# Fitting a nanobody to a lysine-rich helical surface

Lysine poses a double problem for a binder: its charged tip needs acids or hydrogen-bond acceptors, while its hydrocarbon stem needs nonpolar cover. This site, on the TFIIB cyclin-like domain-containing protein of a Nitrosopumilales archaeon, mixes several lysines with hydrophobic patches. All structures and binding effects here are computed rather than measured, so they may be mistaken.

Target: MVIELDIRIPTVDPIKCIARIANQINLNQKIKQKAIKIMNAAIKSALSAGKSPMGLAASTLYLSCLINGCNNMGQTVFAQTAGVTEVTIRNICKNLRNHLDLS

Starting nanobody: QVQLQESGGGSVQAGGSLKLSCAASGRTSGILSDGWFRQAPGQDREFVATIWPRGSTEYADSVKGRFTISRDNAKNTGYLQMNSLKPEDTAVYYCAAESVYSDSGPNTFDYWGQGTQVTVSS

Predicted structure:
Amino acid sequence: MVIELDIRIPTVDPIKCIARIANQINLNQKIKQKAIKIMNAAIKSALSAGKSPMGLAASTLYLSCLINGCNNMGQTVFAQTAGVTEVTIRNICKNLRNHLDLS
Amino acid sequence: QVQLQESGGGSVQAGGSLKLSCAASGRTSGILSDGWFRQAPGQDREFVATIWPRGSTEYADSVKGRFTISRDNAKNTGYLQMNSLKPEDTAVYYCAAESVYSDSGPNTFDYWGQGTQVTVSS
């Protein structure tokens, strides 16, 4: 029974992680939707492999905030909420900016 | 923000080939995906193909194996190579782009070209 339960543990969905983080820190729908746009492109561009789903979600939300003008939200808030390090977010953001040509 | 312009349309006989181009100008950064759509008279606009920045692609079932989407980032130009054309491929073809800088929701193409006519004769 334990082995069957372990086999059936679902893959963590980074889109659902976006919603969880955004709800915890009360981010609006515009920010959530743009993070989902960035996440979809990352998944389709094979930029999500080998990265923490919570780290990816926090990073897409951080980038969405920067694009939408959330001036009072630093990487620390997202890292703490997602349970990842600021280094994780910084590295994922650098990768996303570079490969998705974000400026 | 970004302007898209198709070229390369025209008339060919069934079994022929055409290569469409989509030149992008203006703000070309932040493009999350590029797509091609087509619309035949009296019908809804139909998805044809999408390409993402690292070259992953998706195609409508009706064009798989016959059409190839590609992009030259240095030229800010996308392409649709259309081979083994059939009369049912006759349509106006539009290129489209999804931008991170627009306010539209996910899975929405924000910018569209004017369209180029493709006519395939029997």
């Amino acid at each position: 029974m334990v082995i069957e339960l372990d086999i059936r543990i679902p893959t963590v969905d980074p889109i659902k992680c976006i919603a969880r983080i955004a709800n915890q820190i009360n981010l609006n729908q515009k920010i959530k939707q743009k993070a989902i746009k960035i996440m979809n492109a990352a998944i389709k561009s094979a930029l999500s492999a080998g990265k923490s789903p919570m780290g990816l979600a926090a990073s897409t939300l951080y980038l969405s905030c920067l694009i939408n003008g959330c001036n009072n939200m630093g990487q620390t808030v997202f890292a703490q909420t997602a349970g990842v390090t600021e280094v994780t977010i910084r590295n994922i953001c650098k990768n996303l900016r570079n490969h998705l040509d974000l400026s | 923000q970004v302007q898209l312009q198709e070229s390369g349309g025209g008339s060919v006989q069934a079994g022929g080939s055409l290569k469409l181009s989509c030149a992008a100008s203006g703000r070309t950064s932040g493009i999350l995906s590029d797509g091609w759509f087509r619309q035949a008279p009296g019908q809804d606009r139909e998805f044809v193909a999408t390409i993402w920045p690292r070259g992953s692609t998706e195609y409508a079932d009706s064009v798989k194996g016959r059409f190839t989407i590609s992009r030259d980032n240095a030229k800010n130009t996308g392409y649709l190579q259309m081979n083994s054309l059939k009369p049912e491929d006759t349509a106006v073809y539009y290129c489209a782009a999804e931008s991170v800088y627009s306010d539209s929701g996910p899975n929405t193409f924000d910018y569209w070209g004017q369209g180029t006519q493709v006519t395939v004769s029997s």

Numbering is sequential along each chain, with no antibody scheme. Every swap is in the binder, and each design is built on the best so far, the parent sequence.

## S29G, E98D and S99N

In CDR3, E98 rests against target K37 and the S99 backbone hydrogen-bonds to it. In CDR1, S29 grazes the target's tail.

Predicted affinity falls sharply, so the starting sequence stays. D98 gains a salt bridge to K37, but N99 loses the backbone bond and binder L32 leaves target L100. The new charge pair apparently cannot pay for the disturbed fit.

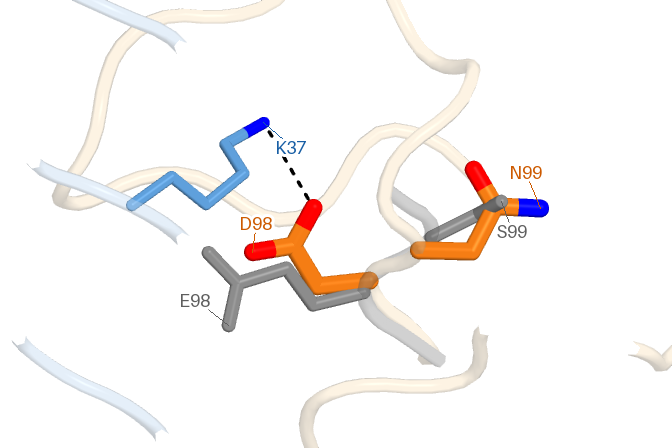
E98D and S99N beside target K37, with old side chains gray, new ones orange and target residues blue. Only one of the repeated predictions is pictured each time, with dashes for its possible hydrogen bonds; only those that persist from model to model count as bonds in the text.

## P53A, P106A and N107G

P53 in CDR2 touches target L100. In CDR3, P106 lies against target Q33, I36 and K37, while N107 skims N40.

This design is predicted to improve binding and becomes the parent sequence. A53 keeps the L100 contact, A106 settles against K37 and N40, and binder S102 gains a backbone bond to K37. Smaller, less constrained residues may let CDR3 seat better, though no single swap can be credited.

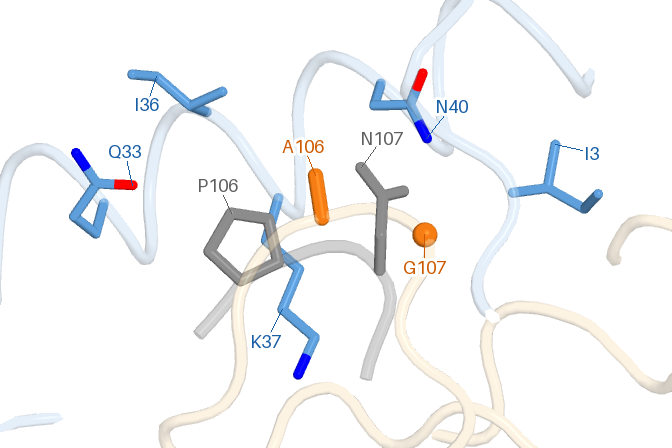
P106A and N107G near target Q33, I36, K37 and N40.

## T28S and D110R

T28 in CDR1 only brushes target D101, whereas D110 in CDR3 forms a salt bridge with target K37.

The pair comes out far behind in the prediction, with no reliable binding pose. Charge reversal is the likely cause, since it replaces the lysine's partner with another cation.

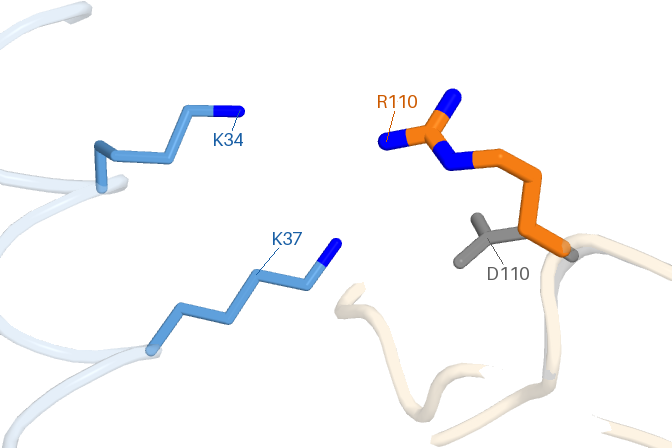
D110R laid onto the parent's pose, near target K34 and K37.

## W52T and E98Q

W52 in CDR2 covers target A41 and K44, and E98 sits against target K37.

Predicted affinity drops steeply, and the complex cannot be placed with confidence. Threonine offers much less surface than tryptophan, and glutamine removes a negative charge near a lysine, so either could be responsible.

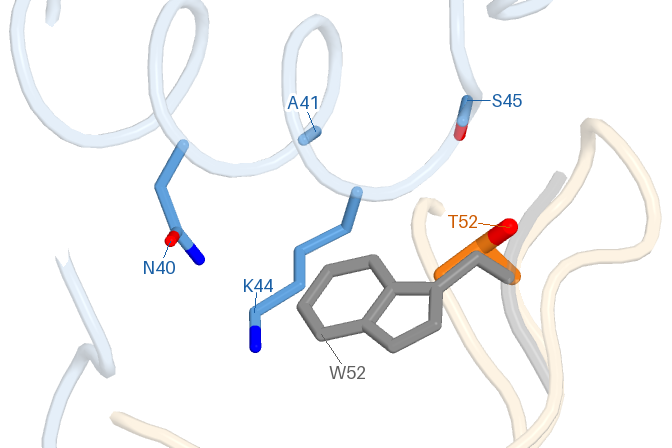
W52T overlaid on the parent's pose, with target N40, A41, K44 and S45.

## S99A and Y101I

Within CDR3, S99 bonds to target K37 through its backbone, and Y101 leans on target I67.

These swaps are predicted to impair binding severely, leaving no dependable pose. Alanine retains the backbone groups, so any cost at 99 may involve loop shape. Branched isoleucine may also be a poor substitute for a flat ring.

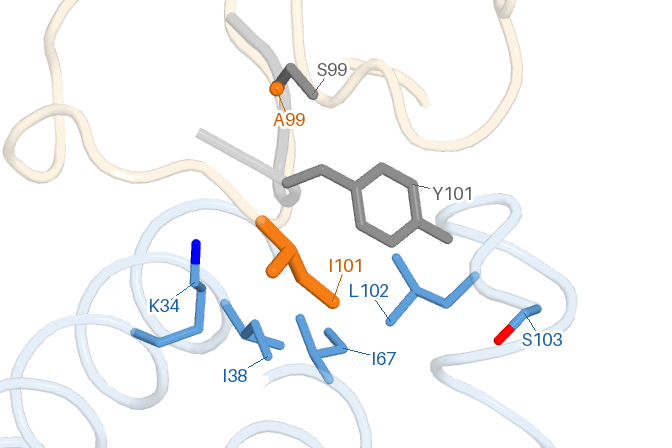
S99A and Y101I on the parent's pose, near target K34, I38 and I67.

## G105S and A106L

G105 makes glancing contact with target K37, and A106 nestles against K37 and N40.

The design comes out behind in the prediction. L106 reaches target I36 and K37, but S105 has no lasting contact and binder S104 loses its backbone bond to K37. Added bulk may nudge this stretch of CDR3 away from the helix.

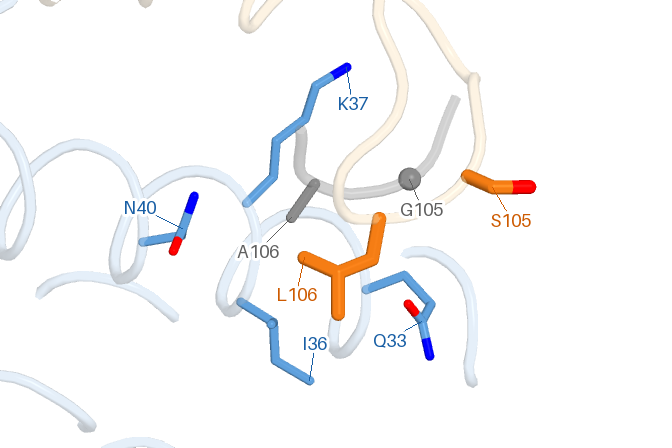
G105S and A106L beside target Q33, I36, K37 and N40.

## S102R and A106E

S102 hydrogen-bonds to target K34 and K37, and A106 touches K37 and N40.

Predicted affinity falls. R102 keeps only a backbone bond to K37, E106 finds no steady partner, and binder S104 loses both its bonds to K37. Arginine probably sits badly between lysines, and glutamate seems misplaced to pair with one.

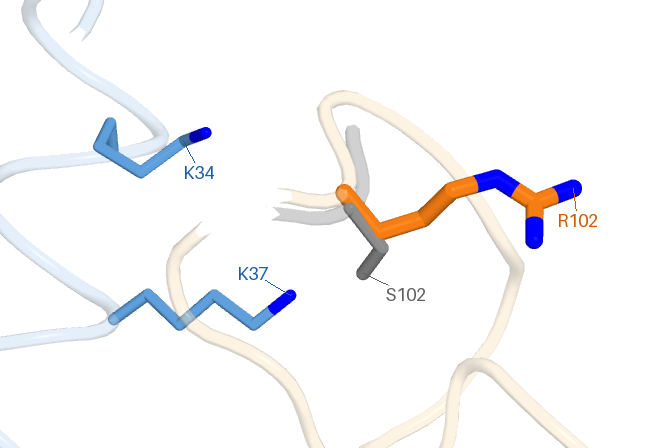
S102R next to target K34 and K37.

## W52Y and S56T

In CDR2, W52 lies over target A41 and K44, while S56 hydrogen-bonds to the K44 backbone.

The pair comes out ahead in the prediction, and both swaps are carried forward. Y52 now contacts target K44 and S45, and T56 preserves the hydrogen bond. A smaller aromatic ring may fit the helix end better, although threonine could also contribute.

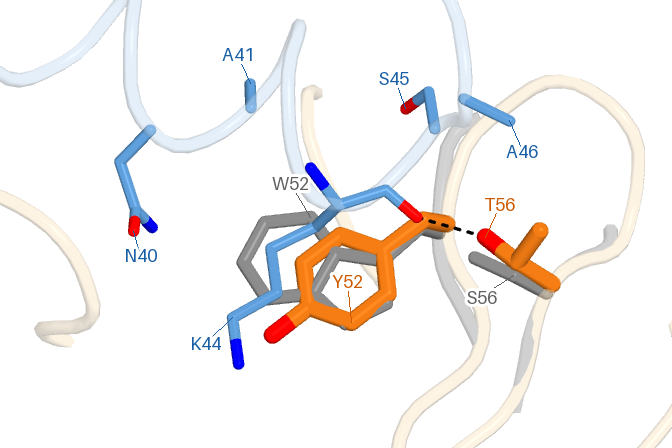
W52Y and S56T with target A41, K44 and S45.

## G30Y and R54K

G30 in CDR1 pairs backbone to backbone with target D101. R54 in CDR2 lies along target L47 and H99.

A large fall in predicted affinity follows. Y30 keeps the backbone bond and adds target L102 and S103, while K54 touches S45, L47 and H99. These contacts don't explain the loss.

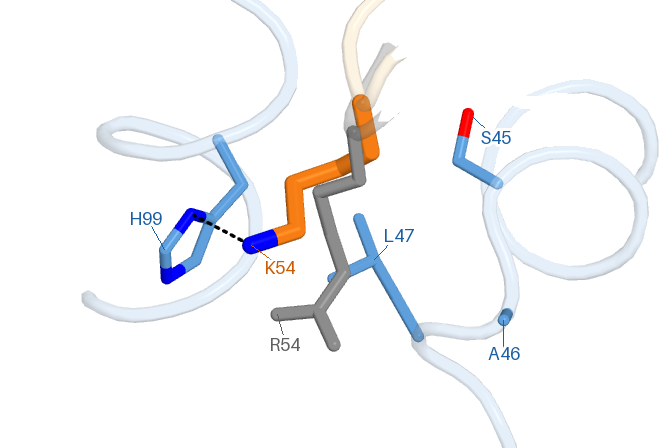
R54K among target S45, A46, L47 and H99.

## S29F, Y52R and D103P

S29 skims target D101, Y52 covers K44 and S45, and D103 in CDR3 forms salt bridges with target K30 and K34.

The prediction puts this design far behind, without a trustworthy pose. Proline cannot make those salt bridges, and arginine would bring positive charge toward K44, both plausible penalties.

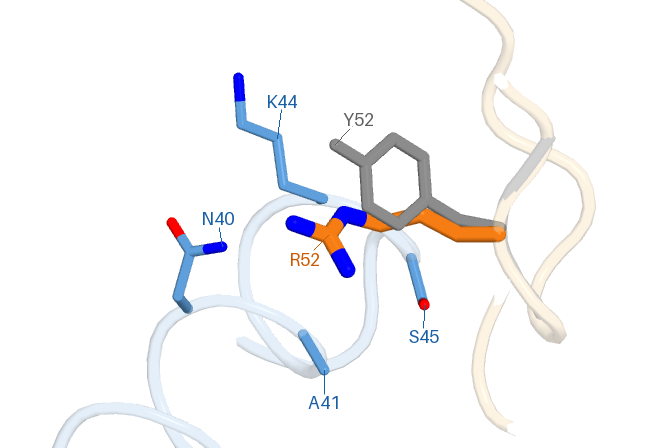
Y52R placed on the parent's pose, near target K44 and S45.

## R54I, Y101R and D103F

R54 contacts target L47 and H99, Y101 contacts I67, and D103 pairs with K30 and K34.

Together the swaps are predicted to impair binding greatly, and no convincing pose emerges. CDR3 loses an acid and gains a base while facing lysines, which is probably costly whatever isoleucine does at 54.

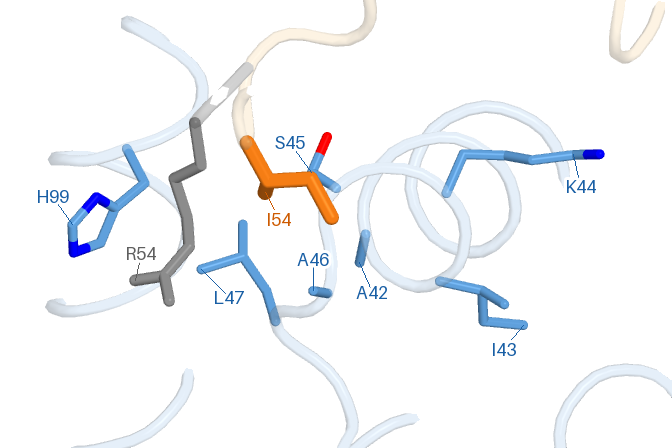
R54I superimposed on the parent's pose, with target S45, L47 and H99.

## Y101F and A106Y

Y101 rests on target I67, and A106 now fits against target I36, K37 and N40.

Here predicted affinity falls. F101 retains I67, while Y106 keeps K37 and N40 but loses I36. As with leucine and glutamate, size at 106 is a reasonable suspect, though the missing hydroxyl at 101 could matter too.

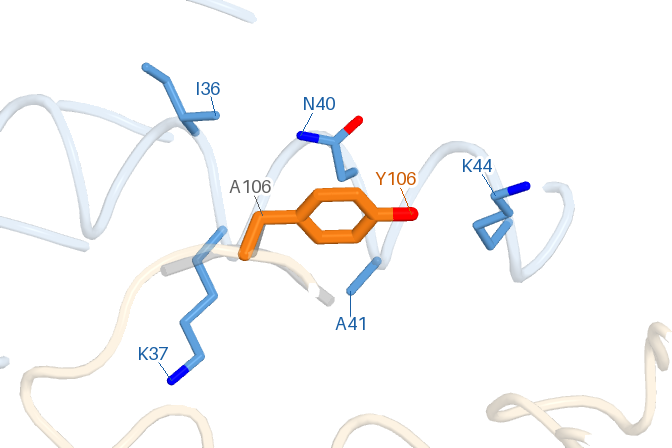
A106Y beside target I36, K37 and N40.

## L32N and S99A

L32 in CDR1 sits among target K37, A41 and L100, and the S99 backbone bonds to K37.

This design lands far behind in the prediction, with its pose unresolved. A polar amide likely suits that nonpolar patch poorly. However, S99A also appeared in an earlier losing design and may share the blame.

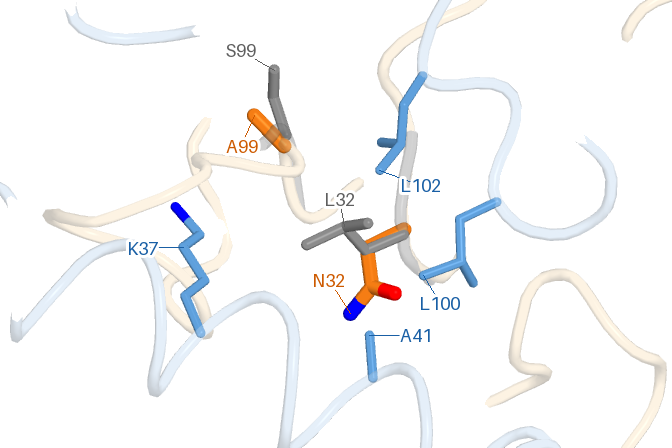
L32N and S99A on the parent's pose, with target K37, A41 and L100.

## I31T, Y52D and A53K

I31 grazes target L100, and Y52 covers K44 and S45. A53 touches L100 and bonds to S45 through its backbone.

Predicted affinity falls heavily, and no pose is reliable. An acid near K44 looks attractive, but it may not replace the ring's packing, and lysine may crowd position 53.

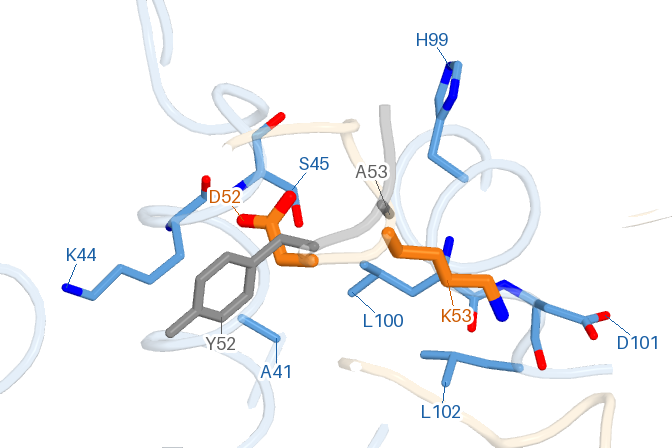
Y52D and A53K laid onto the parent's pose, near target K44, S45 and L100.

## S29K, G30Y and V100A

S29 brushes target D101, and G30 bonds to its backbone. V100 in CDR3 tucks against target I38, I67 and L102.

The combination is predicted to impair binding strongly. A100 keeps a backbone bond to target K34 but loses the hydrophobic contacts, while Y30 reaches I67 and L102. The ring apparently cannot compensate for the valine, and may itself be unfavorable.

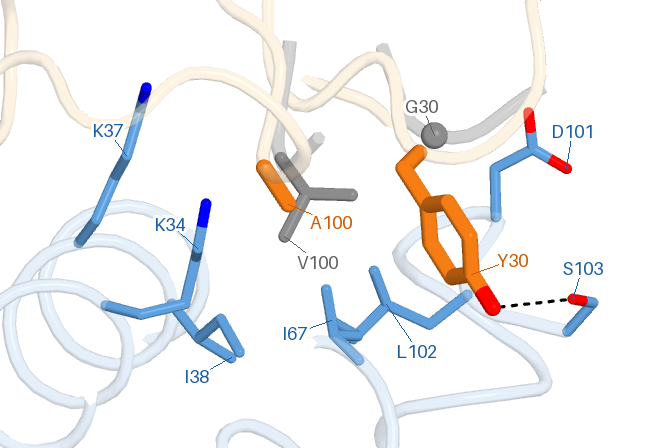
V100A and G30Y with target I38, I67, D101 and L102.

## D34M, S102A and G105P

Binder D34 in CDR1 has no steady target contact. S102 bonds to target K34 by its backbone and K37 by its side chain, and G105 skims K37.

Predicted affinity rises, and all three swaps join the parent sequence. A102 bonds to both lysines through its backbone, although binder S104 loses a backbone bond. P105 touches the target only lightly, and M34 remains out of steady contact. The contacts don't establish a cause, but proline might stiffen CDR3, or methionine might improve internal packing.

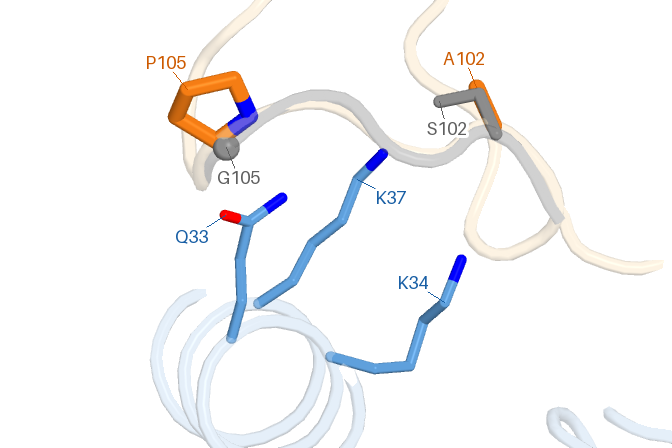
S102A and G105P near target Q33, K34 and K37.

## L32I and R54Y

L32 contacts target K37, A41 and L100. R54 lies on L47 and H99 and hydrogen-bonds to the target A46 backbone.

The design comes out far behind in the prediction and is dropped. I32 misses L100, Y54 trades the A46 bond for one to H99, and binder A53 loses its bond to S45. Side-chain shape and reach appear to matter, even when the chemistry is as similar as leucine's and isoleucine's.

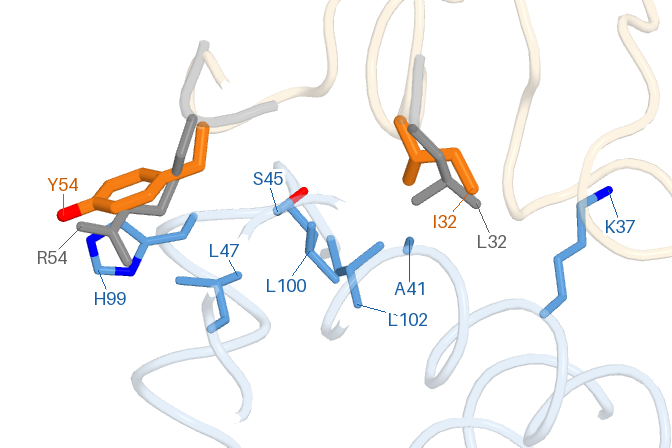
L32I and R54Y among target A41, L47, H99 and L100.

## The resulting sequence and what the site asks for

The best design carries D34M, W52Y, P53A, S56T, S102A, G105P, P106A and N107G, and its predicted binding is far better than the start's.

Final nanobody: QVQLQESGGGSVQAGGSLKLSCAASGRTSGILSMGWFRQAPGQDREFVATIYARGTTEYADSVKGRFTISRDNAKNTGYLQMNSLKPEDTAVYYCAAESVYADSPAGTFDYWGQGTQVTVSS

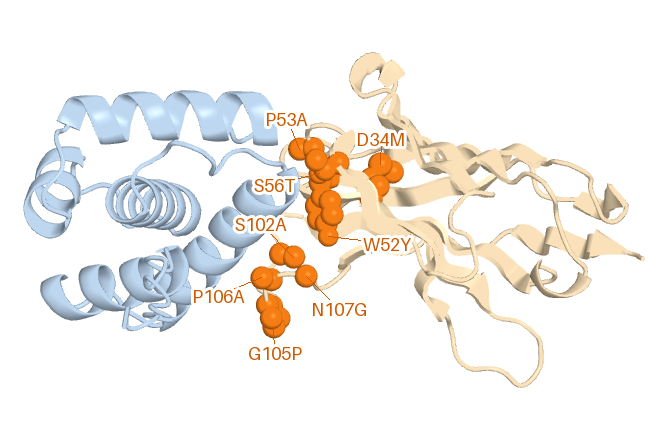
The whole complex, with the target pale blue, the binder pale orange and changed side chains as orange spheres.

The predictions favor acids facing the target's lysines: binder D103 for K30 and K34, D110 for K37, and E58 for K44. CDR3 backbone groups add hydrogen bonds to K34 and K37. Binder L32 and V100 cover the nonpolar patches, helped by Y101, while G30 pairs with the target's tail.

They also favor an aromatic residue at binder position 52, arginine at 54 and a small side chain at 106. They disfavor new positive charges near the lysines, trimmed hydrophobic anchors and extra bulk at 30 or 106. Because every design combines swaps, each single-position preference remains an inference.